# Minibinder variants against the toluene-4-monooxygenase effector

The target was the effector component of the bacterial toluene-4-monooxygenase system. Its binding site spanned a face of β-strands, the N-terminal helix and the C-terminal tail.

Target sequence: MSTLADQALHNNNVGPIIRAGDLVEPVIETAEIDNPGKEITVEDRRAYVRIAAEGELILTRKTLEEQLGRPFNMQELEINLASFAGQIQADEDQIRFYFDKTM

Starting 84-residue minibinder: DEVEEIFKGKPPSLESVKKLALLLIKKIYPNLPEKLAKQVFNGVVKEIKKHPKRYIGVLDLKDLLWVLVSAARHSFKKVMRENQ

Predicted starting complex, target first:
């Protein structure tokens, strides 16, 4: 507990916090596929799941649709997004979580 | 530590999250002049008020800290850009 603030200060991970439900597993798989060579960290808090990668995490609509087995609107991801870390850059084809440039 | 003191086992509230945000800004940017630190804090508070469900009531303490540090870093970069 006493080290939680220090861990947060040094944490360069970005990514979504997804509300528990059917979208969680497809998002995890999408994160692994769309971010090759990156370690994807998954922390299940039961009511929600934290999915993160260092510096940048990309989720594409195409991969999400493949994992879900149905058409997917990126707006559906926003409905299930409890929170996130980093900045978001989103359009119809993908959502990108990233840190801002340093000065 | 100071983080635990702010919550004292209570669920997060707007006031406790704001206090936590201020504490984190002082830890992240200990040498930031008070005027700029206040602008960074105000930016974080504005974000919390715009999207309260992201910060209040959902996350456990570890995840809340992670999200708040991210918000503080974003506000800092915006403040520094606006003050160059």
């Amino acid at each position: 507990m006493s080290t939680l603030a220090d861990q947060a200060l040094h944490n360069n991970n970005v990514g979504p916090i997804i509300r528990a439900g059917d979208l969680v597993e497809p998002v995890i798989e999408t994160a692994e596929i769309d971010n090759p060579g990156k370690e994807i960290t998954v922390e299940d808090r039961r009511a929600y799941v934290r999915i993160a990668a260092e510096g940048e995490l990309i989720l594409t609509r195409k991969t999400l649709e493949e994992q879900l087995g149905r058409p997917f609107n990126m707006q559906e991801l926003e409905i299930n997004l409890a929170s996130f870390a980093g900045q978001i850059q989103a359009d119809e084809d993908q959502i990108r979580f990233y840190f801002d440039k340093t000065m | 530590d100071e983080v635990e003191e702010i919550f004292k086992g209570k669920p997060p509230s707007l006031e406790s999250v704001k206090k936590l945000a201020l504490l984190l800004i002082k830890k992240i940017y200990p040498n930031l002049p008070e005027k700029l630190a206040k602008q960074v804090f105000n930016g974080v508070v504005k974000e919390i008020k715009k999207h309260p469900k992201r910060y209040i009531g959902v996350l456990d303490l570890k995840d809340l800290l992670w999200v708040l540090v991210s918000a503080a870093r974003h506000s800092f970069k915006k403040v520094m850009r606006e003050n160059q």

All structures and outcomes here reflect a prediction model's view of the interface, not laboratory measurements.

The starting binder engaged mainly through helix 4. Its W66 lay among target residues including V14, I17, R50 and A85, while its D63 formed salt bridges with target R45 and R50. The preceding binder loop added contacts from R54 and D60. Each mutant was made from, and compared with, the best design so far, and mutations always refer to the binder.

## The strand face and its arginines

Per the model, R54N + D63Y greatly impaired recognition of the target. Binder R54 had rested against target S83 and F84, its backbone hydrogen-bonded to S83, while D63 had engaged both target arginines and hydrogen-bonded to target Y48. The mutant could not be placed reliably. Lost charge pairing was a plausible cause, but the two mutations were not separated here.

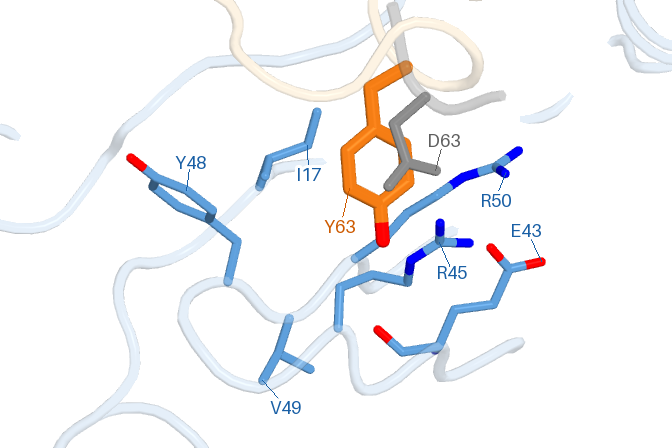
D63Y is shown with the old side chain in gray, the new one in orange and target residues including R45, Y48 and R50 in blue. Only one of the repeated predictions is pictured each time, with dashes for its possible hydrogen bonds; only those that persist from model to model count as bonds in the text.

With R54F, the modelled complex seemed more loosely bound. No dependable pose emerged to show what became of the contacts with target S83 and F84. Phenylalanine can make the same backbone hydrogen bond, so the cost may have come from putting a rigid ring in place of a flexible, charged chain.

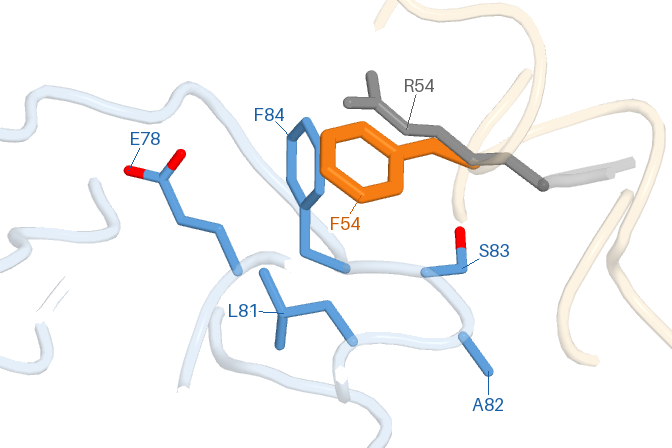
R54F is shown beside target A82, S83 and F84.

Given D63E, the binder was predicted to bind the target worse. Its placement became uncertain even though the negative charge remained. Glutamate is one methylene longer than aspartate, which suggested that the arrangement of target R45, Y48 and R50 was sensitive to reach as well as charge.

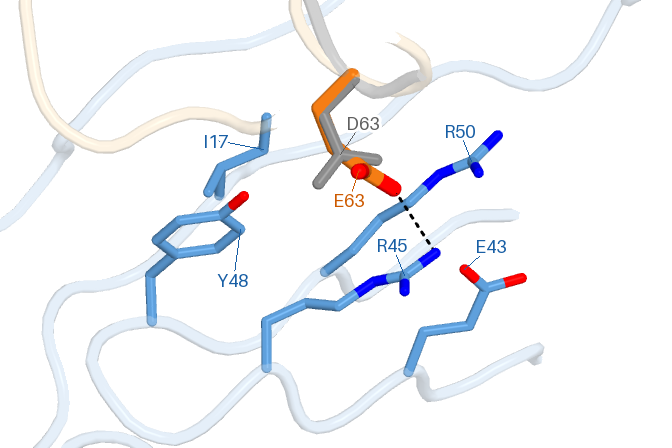
D63E is shown among target E43, R45, Y48 and R50.

## The target's tail and the adjoining strands

The computed outcome of M80F was a complex of about the same stability. Near the end of binder helix 4, methionine had made no consistent contact, whereas phenylalanine reached target M103. A hydrophobic contact with the very end of the target chain apparently added little, and the starting design was retained.

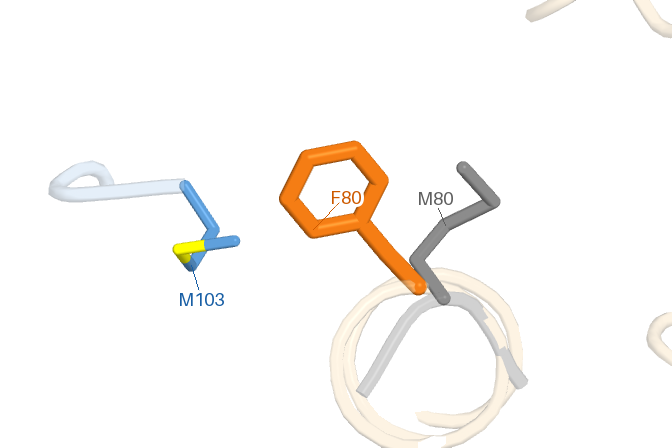
M80F is shown with target M103.

When K77N was made, predicted recognition improved, and this mutant became the best design so far. The helix 4 lysine had hydrogen-bonded to the backbone of target D100 and K101, which the shorter, neutral asparagine only grazed. Binder D63 also came near the like-charged target E43. These contacts did not explain the gain.

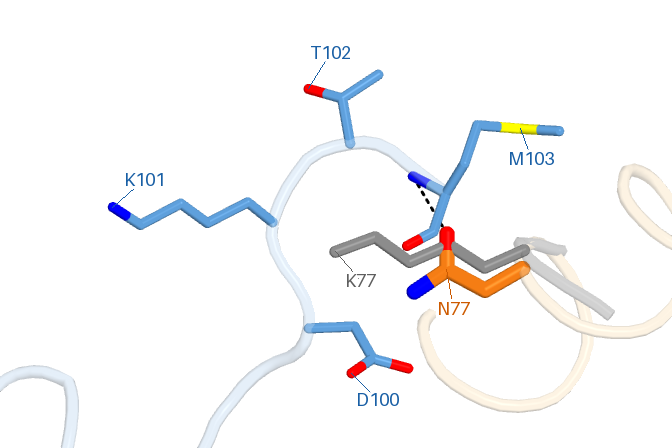
K77N is shown beside target D100, K101, T102 and M103.

According to the model, D63Y alone severely impaired recognition. The salt bridges to target R45 and R50 gave way to an unresolved pose, probably because a bulky, neutral ring could not stand in for a compact carboxylate. This mutation could therefore have accounted for much of the earlier R54N + D63Y result.

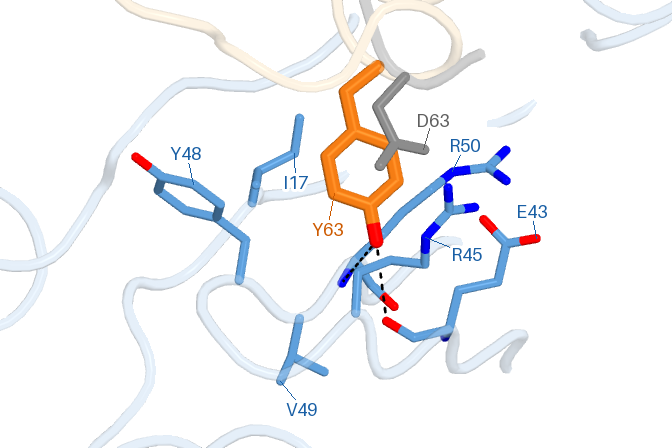
D63Y is shown with target I17, R45, Y48 and R50.

With R54E + V67M, the predicted complex seemed far more loosely bound. The pair reversed a loop charge beside target S83 and F84 and lengthened a helix 4 residue that had only brushed target I17, S83 and F84. No trustworthy pose remained, and either mutation could have been responsible.

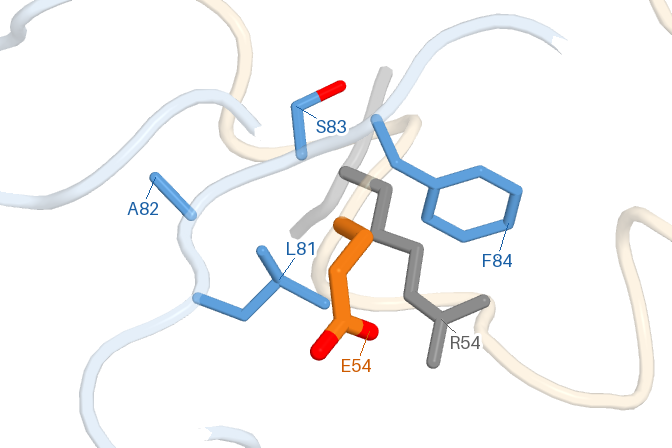
R54E is shown near target L81, A82, S83 and F84.

Given D1Q + D63Y, the binder was expected to bind much worse. Its N-terminal D1 had lain against target S2, but the mutant's contacts could not be assigned. Since D63Y had been similarly damaging alone, the result revealed little about removing the acid at position 1.

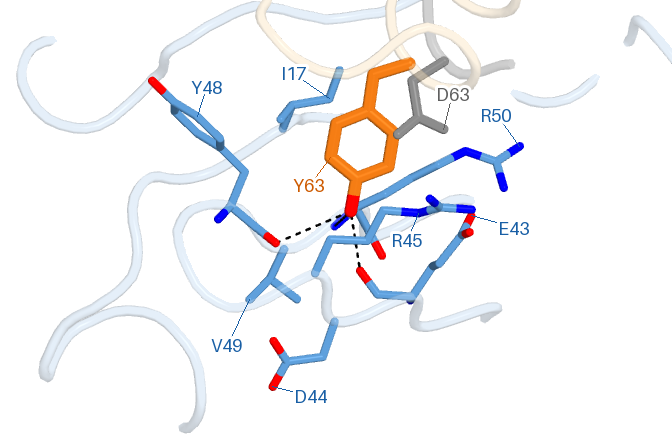
D63Y is shown among target E43, D44, R45, Y48 and R50.

## The rim of the site

The modelled outcome of R81I was an essentially unchanged complex. Neither arginine nor isoleucine held a lasting target contact from this end of helix 4, which probably explained why exchanging a charge for a hydrophobic group mattered so little. The mutation was not kept.

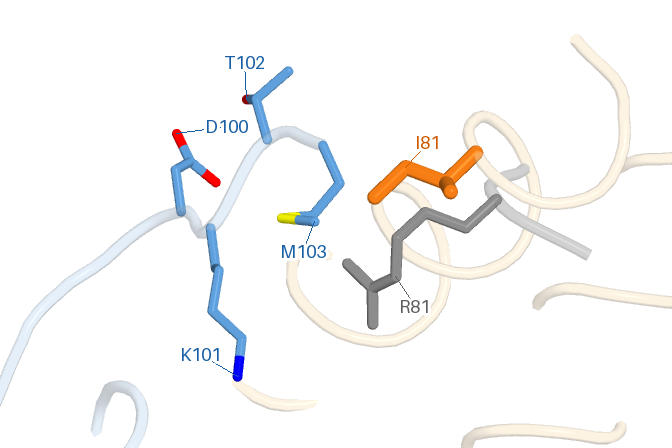
R81I is shown with target residues D100 through M103.

When L23Y was made, predicted recognition continued about unaltered. Leucine on binder helix 2 had no regular partner, and the larger tyrosine only skimmed target A5. Binder N77 gained a hydrogen bond to target T102 without evident benefit, and leucine was retained.

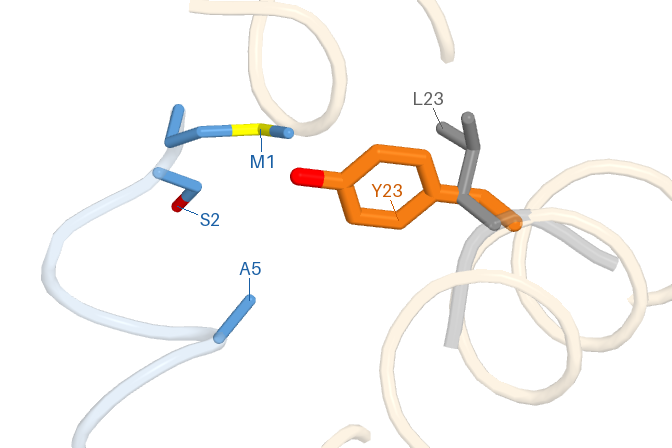
L23Y is shown near target M1, S2 and A5.

Per the model, K53R impaired recognition. The binder's loop lysine had been in marginal contact with target A82, whereas arginine lay close to target R19. Repulsion between the positive groups was a likely explanation, since even a conservative substitution can move a charge into less suitable surroundings.

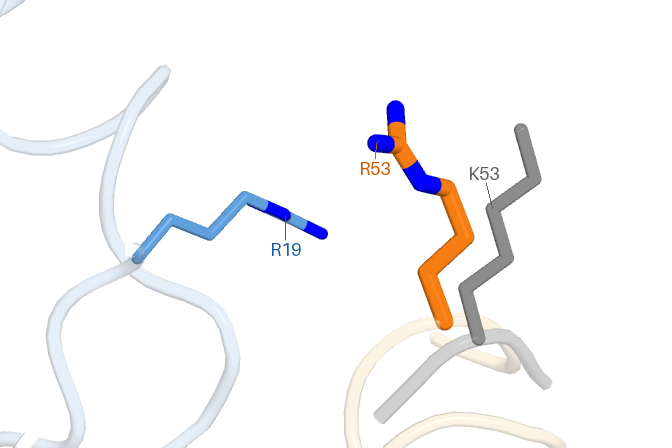
K53R is shown beside target R19.

## Around target R45 and Y48

With D63W + V67Y, the computed complex seemed much more loosely bound. Two large aromatics, a helical turn apart, replaced the acid that had paired with target R45 and R50 and the small valine near target F84. No reliable pose resulted. Lost salt bridges and crowding were both plausible, although V67Y was never tested alone.

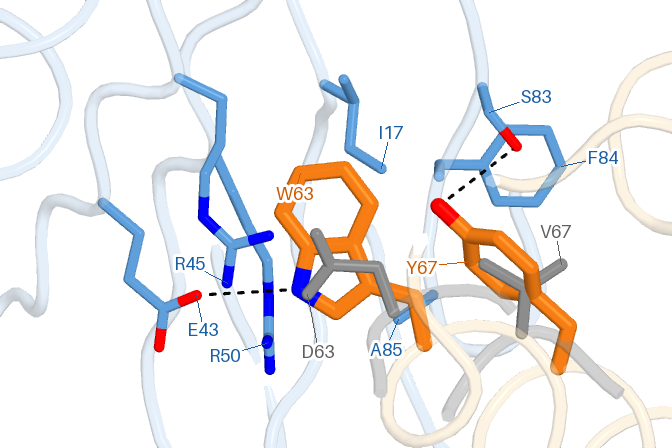
D63W + V67Y is shown with target I17, R45, R50 and F84.

Given D60F, the binder was predicted to bind better, and the mutation joined K77N in the best design so far. This loop position gave up its salt bridge to target R45, kept its backbone hydrogen bond to target Y48 and now packed against both residues. An aromatic ring can cover arginine and tyrosine surfaces, which may have outweighed the ion pair. Nearby, binder V58 gained contact with target I17, while binder L59 lost its contacts with target I17 and Y48.

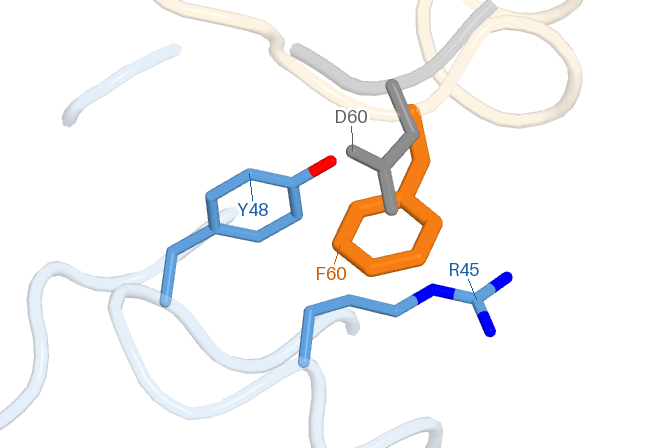
D60F is shown with target R45 and Y48.

The predicted outcome of G57Y was little change in the complex. Like glycine, tyrosine at this loop position made only glancing contact with target Y48. The added ring apparently found no useful surface and was not carried forward.

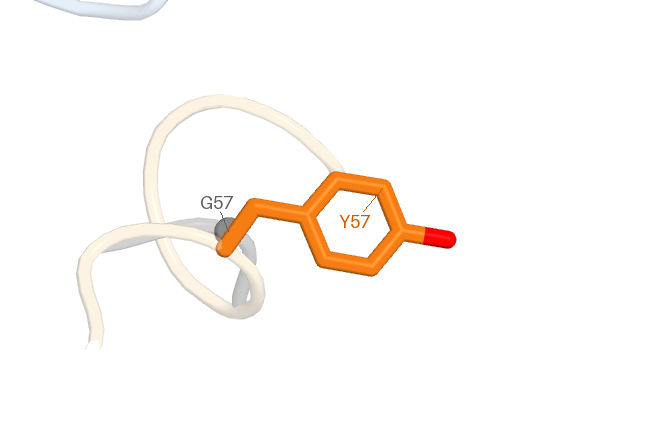
G57Y is shown with no target residue near enough to be drawn.

When F60E + N77E was made, modelled recognition stayed about the same, and the pair was not adopted. Binder E60 preserved the packing against target R45 and Y48 and the backbone hydrogen bond, hinting that reach mattered more there than aromaticity. Binder E77 exchanged hydrogen bonds with target D100 and T102 for one with target Q87, and sat near the negative charge of D100. Opposing effects might have cancelled.

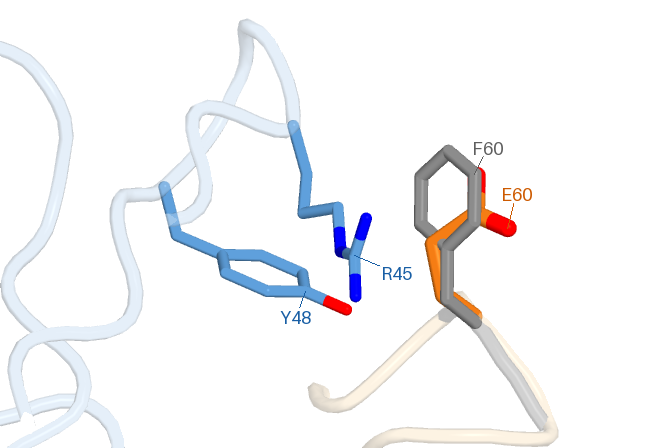
F60E is shown beside target R45 and Y48.

In the model, I28K + R54F impaired recognition. Binder K28 still met target L9, although it brought a charge to a hydrophobic contact. Binder F54 lay against target Y48 and A82, losing the backbone hydrogen bond to target S83 and the packing on S83 and F84. This agreed with R54F alone and left the effect of I28K unresolved.

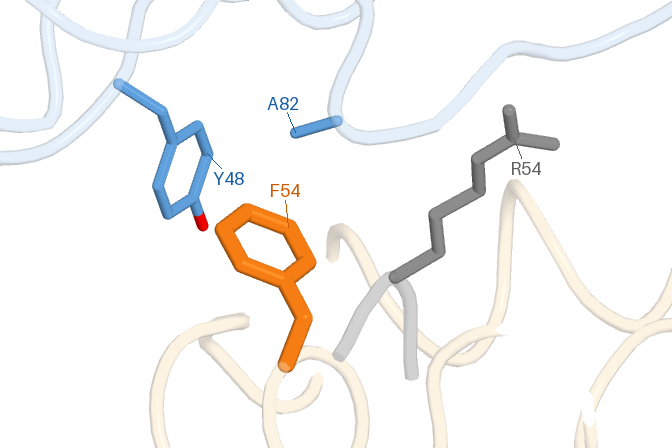
R54F is shown near target Y48 and A82, with the old binder laid onto the new pose.

With D63E + F76L, the predicted complex seemed far more loosely bound. Binder E63 kept both salt bridges and the hydrogen bond to target Y48, but approached the acidic target E43, while binder K62 came near target R50. Binder position 76 lost its faint contact with target T102. The longer acid may have strained the charge network, consistent with D63E alone, though F76L could also have contributed.

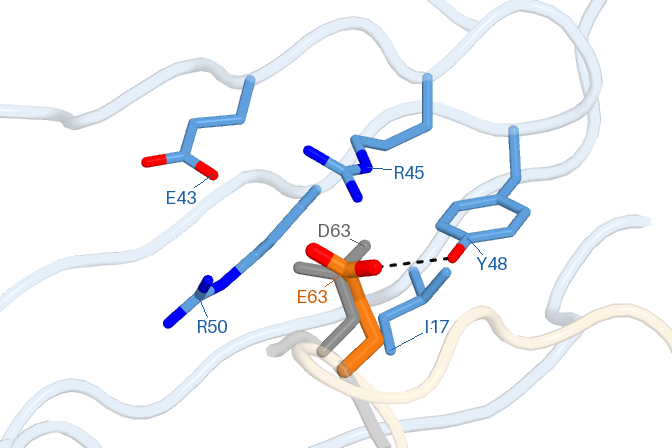
D63E is shown among target I17, E43, R45, Y48 and R50.

## The target's terminal segments and the binder loop

Given L65T + V69A, the binder was expected to bind better, and both mutations entered the best design so far. Binder L65 had contacted target L4; T65 instead met target A8, which A69 now touched more lightly than valine had. Binder D1 and V3 gained contacts with target L4, and binder V67 settled against target F84. Smaller side chains may have let helix 4 seat better, but neither mutation could be credited individually.

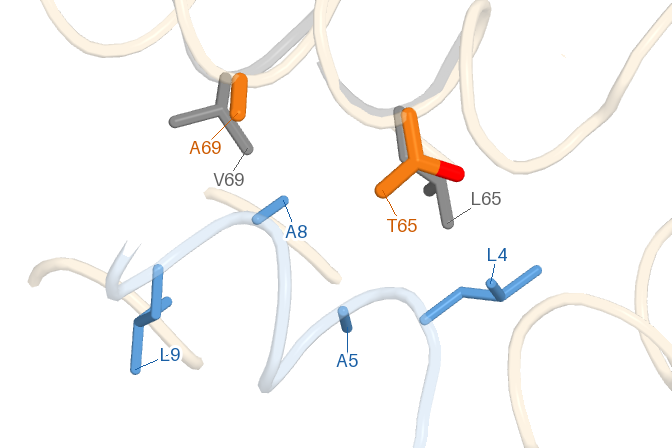
L65T + V69A is shown with target L4, A5, A8 and L9.

The computed outcome of V58D + N77K was a more stable complex, and the pair was kept. Binder D58 gave up valine's contact with target I17 and only grazed target Y48, while binder L59 regained both partners and F60 lost its packing on Y48. The restored K77 formed a salt bridge with target D100 and reached target M103. Either the loop repacking or the ion pair might have helped. Because K77N had been favored earlier, lysine could not be called generally preferable.

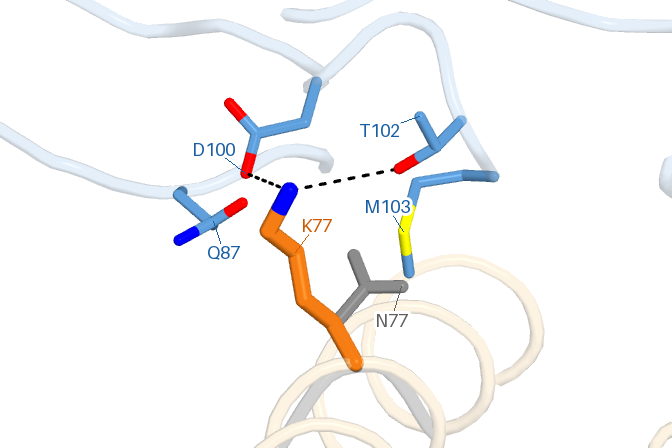
N77K is shown with target Q87, D100, T102 and M103.

## The whole interface

The best design overall carried V58D + D60F + L65T + V69A, with position 77 back at its starting lysine. It was predicted to bind far better than the starting design, and its interface was modelled with confidence.

Final sequence: DEVEEIFKGKPPSLESVKKLALLLIKKIYPNLPEKLAKQVFNGVVKEIKKHPKRYIGDLFLKDLTWVLASAARHSFKKVMRENQ

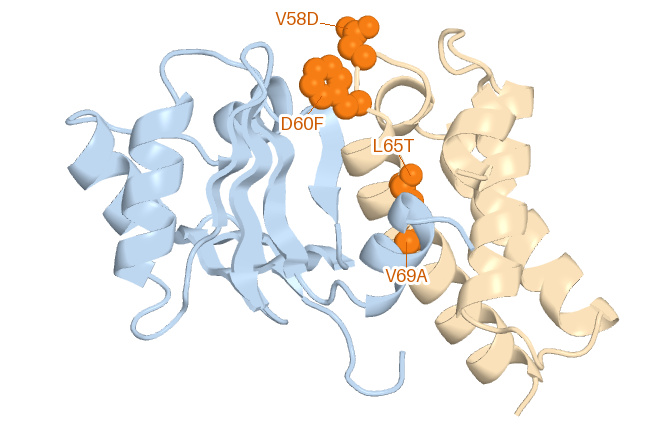
The final complex is shown with the target in pale blue, the binder in pale orange and side chains that differ from the start as orange spheres.

The predictions favored a short acid at binder position 63, paired with target R45 and R50 and hydrogen-bonded to target Y48. They also favored arginine at binder position 54, beside target S83 and F84. Binder W66 spread across the strand face, with S70, R73 and H74 adding hydrogen bonds farther along the helix, although these positions were never varied.

Around that core, the favored binder had a side chain at 60 long enough to lie along target R45, leucine at 59 against target I17 and Y48, and small residues at 65 and 69 facing the target's N-terminal helix. Aspartate at 58 was tested only together with lysine at 77, so the preference at each remained open.

The predictions argued against lengthening binder D63 or making it aromatic, against phenylalanine at 54, and against arginine at 53 near target R19. New aromatic or branched hydrophobic side chains at binder positions 23, 57, 80 and 81 brought no predicted gain.